The target is the YjbR protein, with this sequence: MRFPMDHPLTRRVREICLPFPEATEVLAHGRSTFRAGKRQFAIVGAAHDDVGAVEFIPDELERPALLERDDVFVPPYEGAYGWLALRVEPDAGDWVLLAELIDTSYRQVALQRQLRALDGG

The starting antibody Fv, its heavy chain (HC) and light chain (LC) each numbered sequentially: VH: EVQLVESGGGLVQPGGSLRLSCAASGFEYDSLGIHWVRQAPGKGLEWVAYIFGLINRKYYADSVKGRFTISADTSKNTAYLQMNSLRAEDTAVYYCARGGLLSADAFRAFTYWGQGTLVTVSS VL: DIQMTQSPSSLSASVGDRVTITCRASQSIDDELAWYQQKPGKAPKLLIYSASSLQSGVPSRFSGSRSGTDFTLTISSLQPEDFATYYCQQGYNFSSFTFGQGTKVEIK

The predicted pose of the binder on its target:
Amino acid sequence: MRFPMDHPLTRRVREICLPFPEATEVLAHGRSTFRAGKRQFAIVGAAHDDVGAVEFIPDELERPALLERDDVFVPPYEGAYGWLALRVEPDAGDWVLLAELIDTSYRQVALQRQLRALDGG
Amino acid sequence: EVQLVESGGGLVQPGGSLRLSCAASGFEYDSLGIHWVRQAPGKGLEWVAYIFGLINRKYYADSVKGRFTISADTSKNTAYLQMNSLRAEDTAVYYCARGGLLSADAFRAFTYWGQGTLVTVSS
Amino acid sequence: DIQMTQSPSSLSASVGDRVTITCRASQSIDDELAWYQQKPGKAPKLLIYSASSLQSGVPSRFSGSRSGTDFTLTISSLQPEDFATYYCQQGYNFSSFTFGQGTKVEIK
Repeated sequence: MRFPMDHPLTRRVREICLPFPEATEVLAHGRSTFRAGKRQFAIVGAAHDDVGAVEFIPDELERPALLERDDVFVPPYEGAYGWLALRVEPDAGDWVLLAELIDTSYRQVALQRQLRALDGG
Repeated sequence: EVQLVESGGGLVQPGGSLRLSCAASGFEYDSLGIHWVRQAPGKGLEWVAYIFGLINRKYYADSVKGRFTISADTSKNTAYLQMNSLRAEDTAVYYCARGGLLSADAFRAFTYWGQGTLVTVSS
Repeated sequence: DIQMTQSPSSLSASVGDRVTITCRASQSIDDELAWYQQKPGKAPKLLIYSASSLQSGVPSRFSGSRSGTDFTLTISSLQPEDFATYYCQQGYNFSSFTFGQGTKVEIK
């Protein structure tokens, strides 16, 4: 299944991601990806037809607790690089949790100037 | 149908306070990413503030930092602009606005606008 | 902050004329530039986003272009309903948006 940039889940994730300093959206392999410069911090969709998931880089101290959740899984491909995925329904998702996970993911890839802009306002 | 409706404008003395509201309806989601943009009579447009209500992310123009506070109640799809220590130069029509959600490029432009609410700061 | 210098401040033109309005950004903003039309007593209306993308419902006589930090709005054949003030806006820094000072277009 394709993840067009106007997919309902993509629209919600865009609203969370693009206000981060210097964030950009890039379509890669049929999925919207969100980057802080070169490095990705969120991806809409897991591999092949898993349209209801958002990938993020977890805090490693929280990884075990996240993996105990029924709605979290290790995605194909990006999972080998430490990414997790949260299953999210466009109409019923835990958007506060998703936004918190994305914030943590951004902070792990951001440059110091980007973190200062985020925290210093 | 997408709508943004501002309210709360009026006449206030310098040093006074006023709270504006922006009610959003017809949007697909309960998240609330709202900008305030103002226009002094006969003058150009000036961006004022932004909030993303789900995670309380806020940005302010330097001209209003420390005096204005933006907030949101996502359960009511409403954003607020609390304006304190008002000055004559804050006299303007205040619009709320929102970016487009269909692409990143439209998100950084103001696709949706309310009709505005007038704030007059005068002795 | 990124300053947007818009010119001219006003112009007069006849129906059918080609009209150009320019904005210059004080630094690189990539394509993150929008154009708005505002009629008296009304909210602004988005015409162009991302420097050259036409907003849905906007007539094709409006177009935008970029050369480096110089951006141009073109109205290919001015119509009576195009009497308005036009603003550019940068969206490069999500924490600090800025507008040009505006261009008033008067139709004779």

Every structure and effect described here is a computed prediction, and none has been confirmed by experiment.

HC Arg98, in CDR-H3, forms a salt bridge with target Glu15. True or false: with Arg98→Tyr, is predicted binding weaker than for the starting design, our template?

Result: True, it is far weaker, and no reliable pose emerges. Tyrosine cannot supply the positive charge that pairs with the glutamate, which probably contributes.

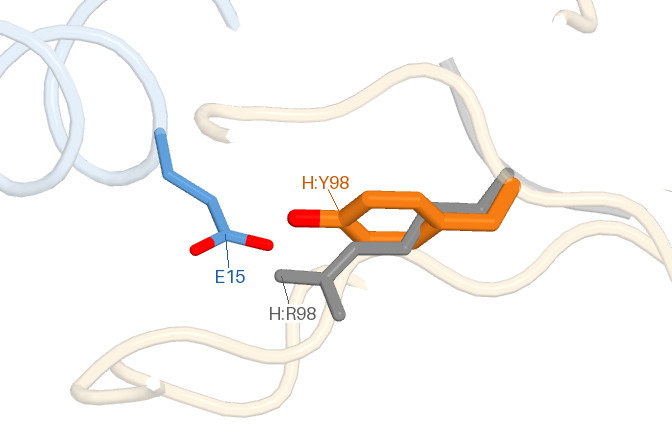
HC Arg98→Tyr is laid onto the template's pose near target Glu15, with the old side chain gray, the new one orange and target residues blue. In every panel, a dashed line is a polar contact in that particular model; the description keeps to bonds found in a majority of the models.

HC Tyr29 rests against target Pro8, Arg11 and Arg12, HC Tyr50 against target Pro19, and HC Leu102 against target Arg11. Would a variant with Tyr29→Arg, Tyr50→Arg and Leu102→Ile be preferred over the template?

Result: No, the template is predicted to bind far better. The variant has no dependable pose. An arginine facing target arginines could be repelled, but the three mutations cannot be judged separately.

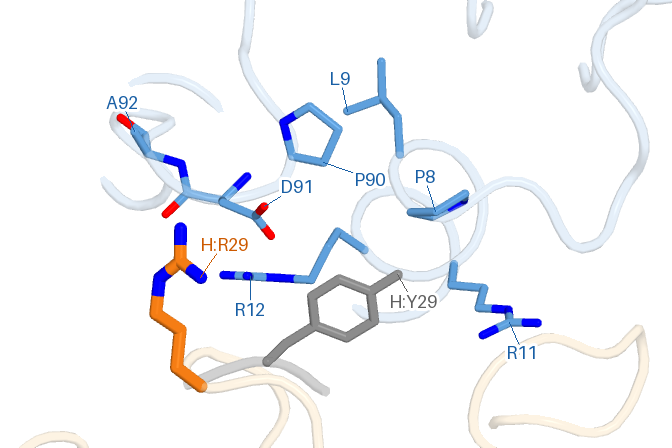
HC Tyr29→Arg is laid onto the template's pose near target Pro8, Arg11 and Arg12.

The backbone of HC Leu101, in CDR-H3, hydrogen-bonds to target Arg14. What is the binding consequence of Leu101→Glu?

Result: Essentially unaltered predicted binding. The backbone bond survives, and the glutamate adds a salt bridge with target Arg11. CDR-H2 gains some packing but loses contacts with target Pro19 and Asp103, so the changes may cancel.

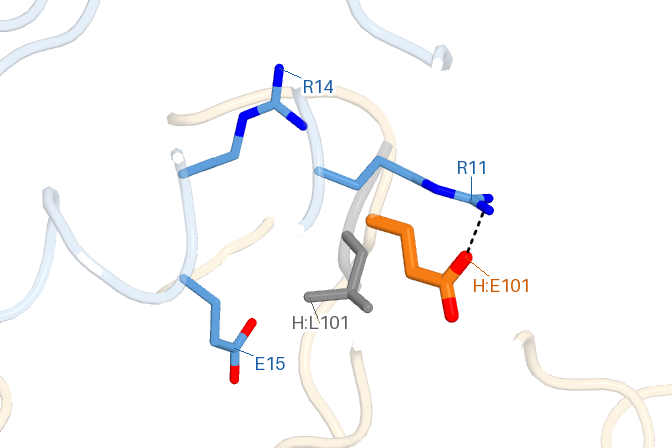
HC Leu101→Glu is shown with target Arg11, Arg14 and Glu15.

HC Phe107, also in CDR-H3, lies against target Glu15, Leu18 and Pro19. Does Phe107→Met strengthen binding?

Result: No, modelled binding stays about the same. Methionine covers target Arg14, Glu15 and Leu18, suggesting that a flexible nonpolar chain can stand in for the ring.

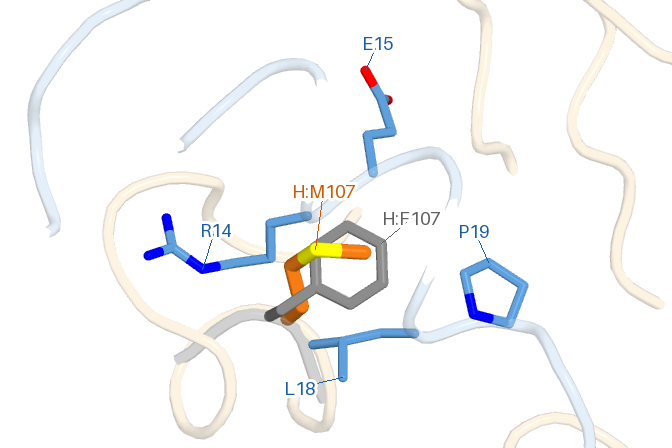
HC Phe107→Met is shown with target Arg14, Glu15, Leu18 and Pro19.

HC Gly33, in CDR-H1, only grazes target Glu15. True or false: with Gly33→His, does the antibody bind less well than the template?

Result: False; it is predicted to bind better, and becomes the template. Histidine packs against target Glu15 and hydrogen-bonds to it, apparently filling space that glycine leaves empty. HC Ser31 gains a hydrogen bond to target Arg12, although HC Arg98 loses its salt bridge in this pose.

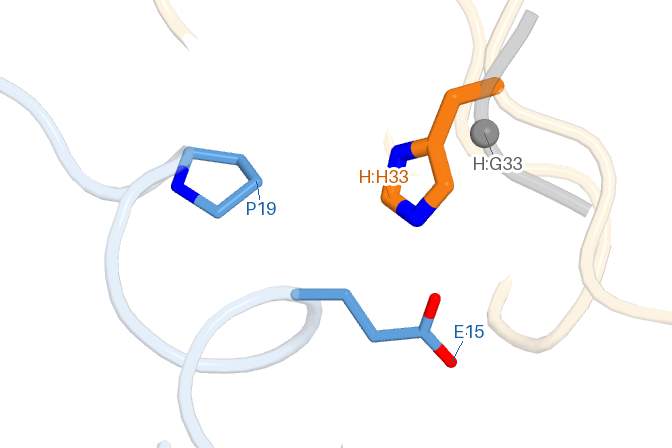
HC Gly33→His is shown with target Glu15 and Pro19.

HC Tyr59, in CDR-H2, hydrogen-bonds to the backbone of target Pro19 and leans on that proline and Pro21. Would Tyr59→His be preferred over the template?

Result: No, the template has the better predicted binding. Histidine merely brushes target Ala117 and Gly121, and is probably too short to reach the proline loop.

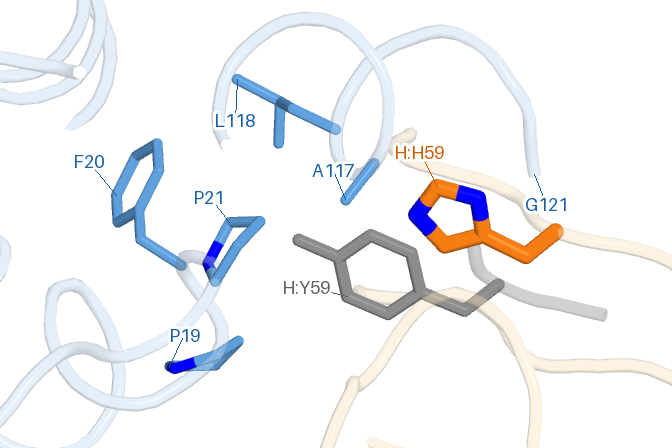
HC Tyr59→His is shown with target Pro19, Pro21, Ala117 and Gly121.

HC Tyr29, in CDR-H1, now hydrogen-bonds to target Arg11 and packs against Arg12. What does Tyr29→Val mean for binding?

Result: Little change in predicted binding. The valine's backbone hydrogen-bonds to target Arg12, while HC Ser31 and HC Leu101 each lose a hydrogen bond. The aromatic ring seems dispensable here.

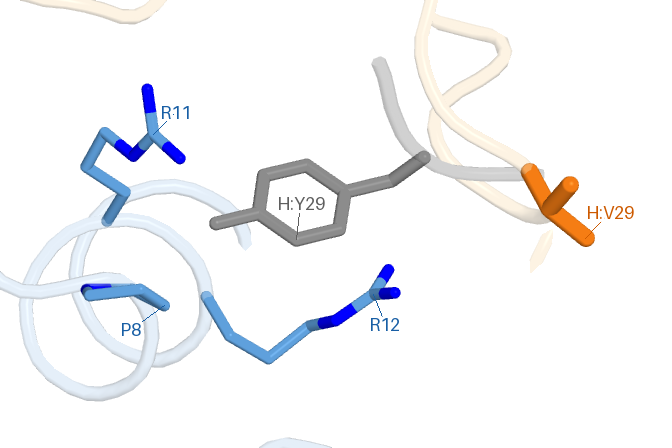
HC Tyr29→Val is shown with target Pro8, Arg11 and Arg12.

HC Phe107 still covers target Glu15, Leu18 and Pro19. Does Phe107→Tyr strengthen binding?

Result: No, computed binding gets weaker. Tyrosine keeps only the contact with target Leu18, and HC Leu101 loses its bond to target Arg14. Since methionine is tolerated, the likely difficulty is fitting a polar hydroxyl on the end of a rigid ring.

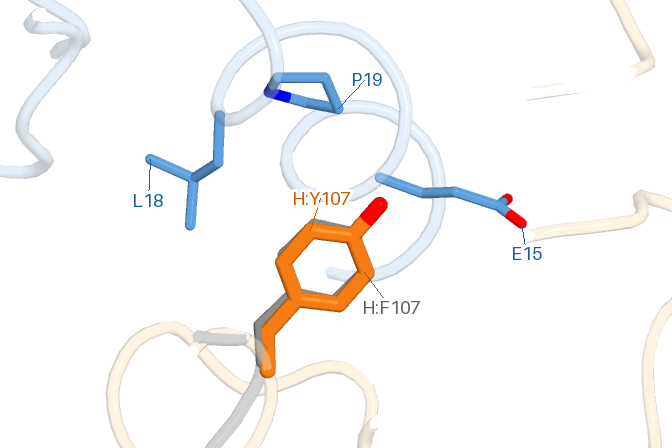
HC Phe107→Tyr is shown with target Glu15, Leu18 and Pro19.

HC Ser31 hydrogen-bonds to target Arg12 and Glu15, HC Tyr59 engages target Pro19 and Pro21, and HC Ala104 touches target Glu25. True or false: do Ser31→Ala, Tyr59→Asp and Ala104→Thr together weaken binding?

Result: True, predicted binding falls sharply, leaving no trustworthy pose. Losing the tyrosine is a plausible contributor, given the histidine round, but the other mutations may share the blame.

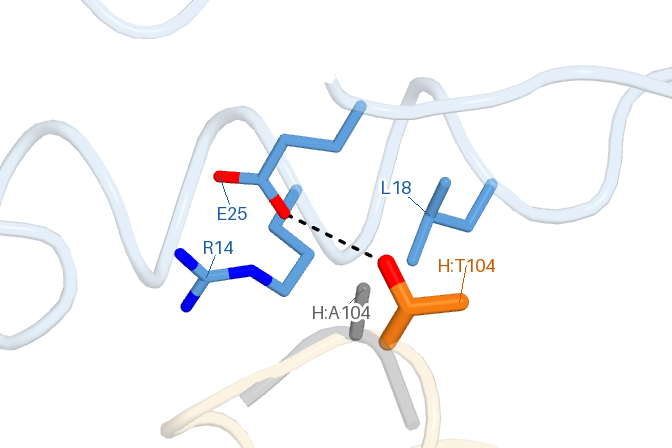
HC Ala104→Thr is shown with target Arg14, Leu18 and Glu25.

HC Phe52, in CDR-H2, sits against target Glu15 and Ile16. Would Phe52→Asp be preferred over the template?

Result: No, the template is expected to bind better. Aspartate hardly reaches target Glu15, and HC Arg57 loses its contacts with target Asp103 and Leu118. A small acid is probably a poor substitute for a ring beside a glutamate and an isoleucine.

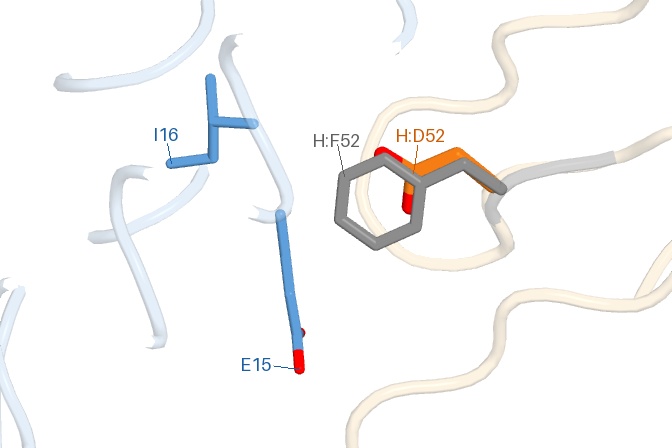
HC Phe52→Asp is shown with target Glu15 and Ile16.

In CDR-H3, the HC Leu101 backbone bonds to target Arg14, and HC Arg108 hydrogen-bonds to the backbone of target Ala23. What is the consequence of pairing Leu101→Lys with Arg108→Tyr?

Result: Greatly reduced predicted binding, with no credible pose. Lysine may be repelled by target Arg11 and Arg14, or the arginine's bond may be missed; this round cannot tell them apart.

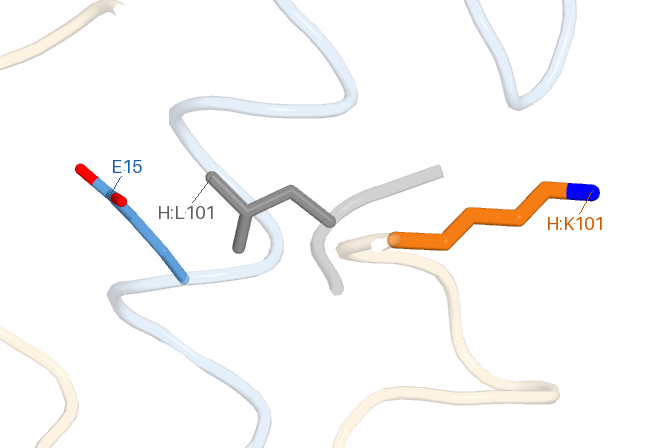
HC Leu101→Lys is laid onto the template's pose near target Glu15.

HC Arg57, in CDR-H2, packs against target Phe20 and Leu118 and forms a salt bridge with Asp103, while HC Leu101 has its backbone bond to target Arg14. Does combining Arg57→Ile and Leu101→Ser strengthen binding?

Result: Yes, modelled binding strengthens, and both mutations enter the template. Isoleucine gives up the salt bridge but nestles against target Pro19, Phe20 and Leu118, a nonpolar patch that plausibly suits it. Serine keeps the backbone bond and touches target Glu15, and HC His33 shifts its hydrogen bond to that glutamate's backbone. Neither mutation can be credited alone.

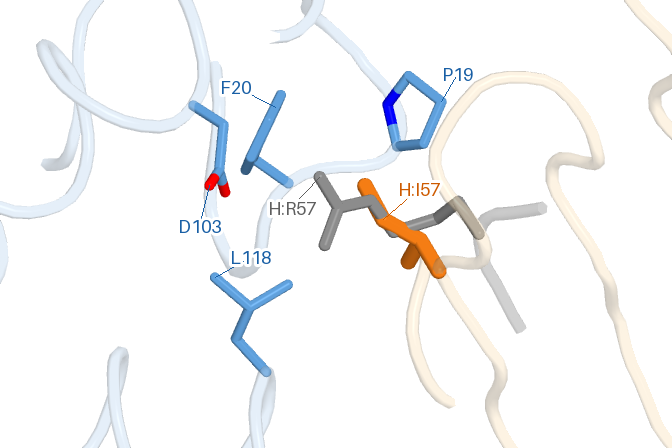
HC Arg57→Ile is shown with target Pro19, Phe20, Asp103 and Leu118.

HC Ser101 now contacts target Arg14 and Glu15, and HC Leu102 rests on target Arg11. True or false: with Ser101→Asp and Leu102→Glu, does binding fall below the template's?

Result: True, the prediction is weaker binding. Aspartate gains a salt bridge with target Arg11 but sits close to the like charge of target Glu15, and the new glutamate makes only glancing contacts. Repulsion may contribute, though the earlier tolerance of glutamate at HC 101 argues against charge alone.

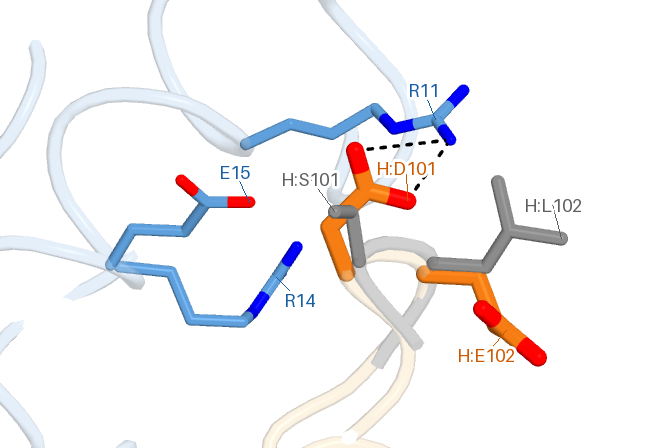
HC Ser101→Asp and Leu102→Glu are shown with target Arg11, Arg14 and Glu15.

In the current template, HC Arg98 again forms a salt bridge with target Glu15. Would Arg98→Leu be preferred?

Result: No, the template is predicted to bind better. Leucine makes no lasting target contact, the pose shifts, and CDR-H1 loses contacts with target Arg12 and Glu15. The arginine seems to help position the antibody, even though its bridge is not present in every pose.

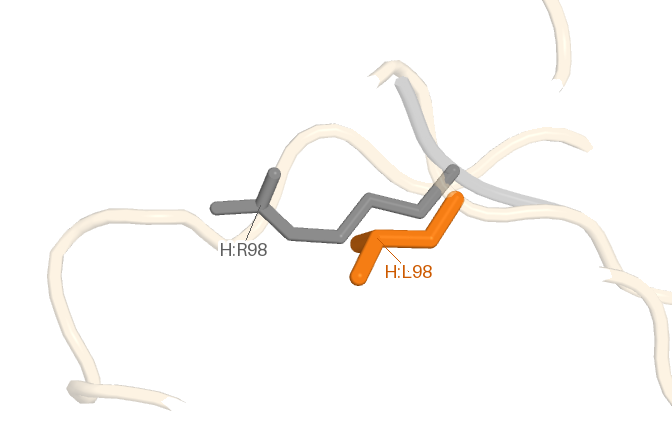
HC Arg98→Leu is shown with the template laid onto the new pose and no target residue close enough to draw.

HC Lys58 just grazes target Gly121, HC Leu102 rests on target Arg11, and LC Asp31 has no consistent target contact. What follows from HC Lys58→Thr, HC Leu102→Glu and LC Asp31→Ser together?

Result: Enhanced predicted binding, so the template takes all three. The threonine and serine have no stable target contacts, and the glutamate only skims target Asp6, Arg11 and Arg14. These contacts do not explain the gain, and Leu102→Glu also appears in the weaker pair with Ser101→Asp.

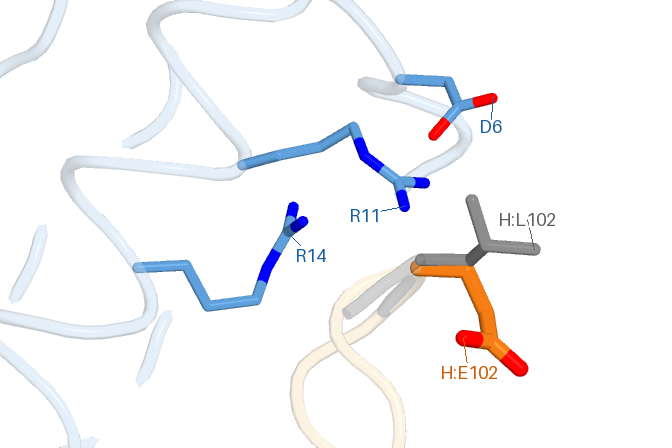
HC Leu102→Glu is shown with target Asp6, Arg11 and Arg14.

HC Glu28 forms a salt bridge with target Arg11, and HC Arg98 forms one with target Glu15. Does combining Glu28→Ile and Arg98→Gly strengthen binding?

Result: No, computed binding weakens. Neither new residue holds a target contact, and HC Ser101 loses its bond to target Arg14. The decline fits the other Arg98 replacements, leaving the share due to Glu28 unknown.

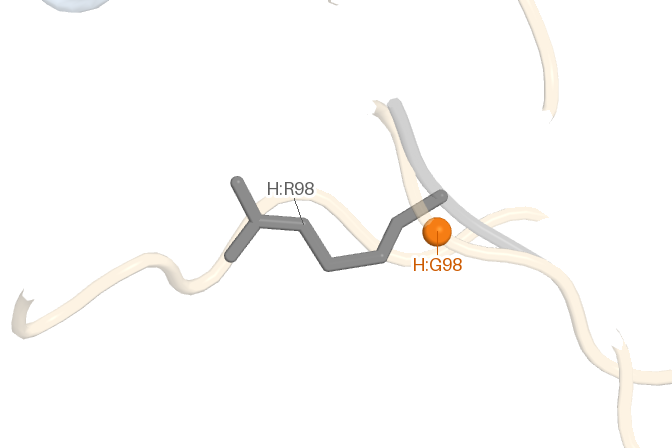
HC Arg98→Gly is shown with the template laid onto the new pose and no target residue close enough to draw.

HC Leu54, in CDR-H2, packs against target Trp95 and Val96, and LC Phe94, in CDR-L3, against target Pro19. True or false: do HC Leu54→Met and LC Phe94→Trp together weaken binding?

Result: False; predicted binding is about as good, and the template stands. Methionine also reaches target Ala99, while tryptophan leaves target Pro19 for Pro21, Glu22 and Ala117. The pair seems to exchange one set of packing contacts for a comparable one.

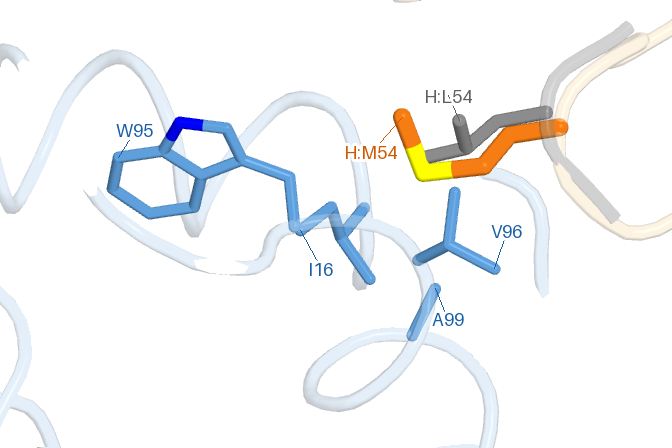
HC Leu54→Met is shown with target Ile16, Trp95, Val96 and Ala99.

The best design carries HC Gly33→His, Arg57→Ile, Lys58→Thr, Leu101→Ser and Leu102→Glu, plus LC Asp31→Ser. It has a confidently modelled interface and is predicted to bind far better than the start.

Its sequence is: VH: EVQLVESGGGLVQPGGSLRLSCAASGFEYDSLHIHWVRQAPGKGLEWVAYIFGLINITYYADSVKGRFTISADTSKNTAYLQMNSLRAEDTAVYYCARGGSESADAFRAFTYWGQGTLVTVSS VL: DIQMTQSPSSLSASVGDRVTITCRASQSIDSELAWYQQKPGKAPKLLIYSASSLQSGVPSRFSGSRSGTDFTLTISSLQPEDFATYYCQQGYNFSSFTFGQGTKVEIK

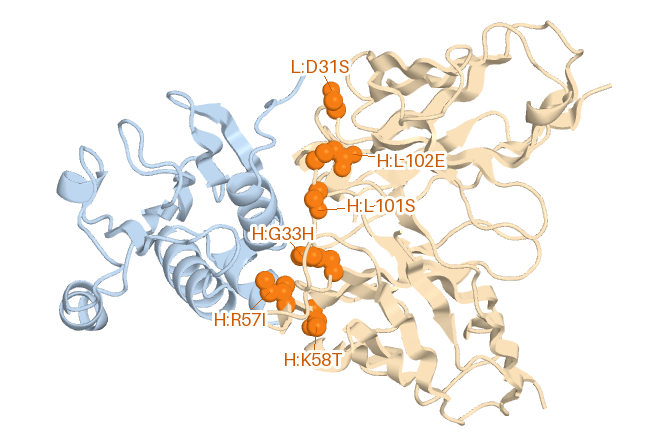
The final complex shows the target in pale blue, the antibody in pale orange and the mutated side chains as orange spheres.

What, then, does YjbR want from a binder? Around target Glu15, the predictions favor a positive partner at HC Arg98 and a hydrogen-bonding ring at HC His33, the only mutation to improve predicted binding by itself. Serine fits at HC 101, whose backbone binds target Arg14, and HC Glu28 supplies an acid for target Arg11, though neither is tested alone.

Around target Ile16, Leu18, Pro19 and Phe20, the predictions favor nonpolar cover: phenylalanine at HC 52, phenylalanine or methionine at HC 107 and, less certainly, isoleucine at HC 57. HC Tyr59 provides the reach to bond with the target Pro19 backbone. HC 54 keeps a nonpolar side chain against target Trp95 and Val96, while HC 29 can do without its ring.

The predictions disfavor replacing HC Arg98, shortening HC Tyr59, putting an acid at HC 52 or adding a hydroxyl at HC 107. New positive charges near the target's arginines are suspect too, though seen only in combinations. An added salt bridge does not by itself promise better predicted binding.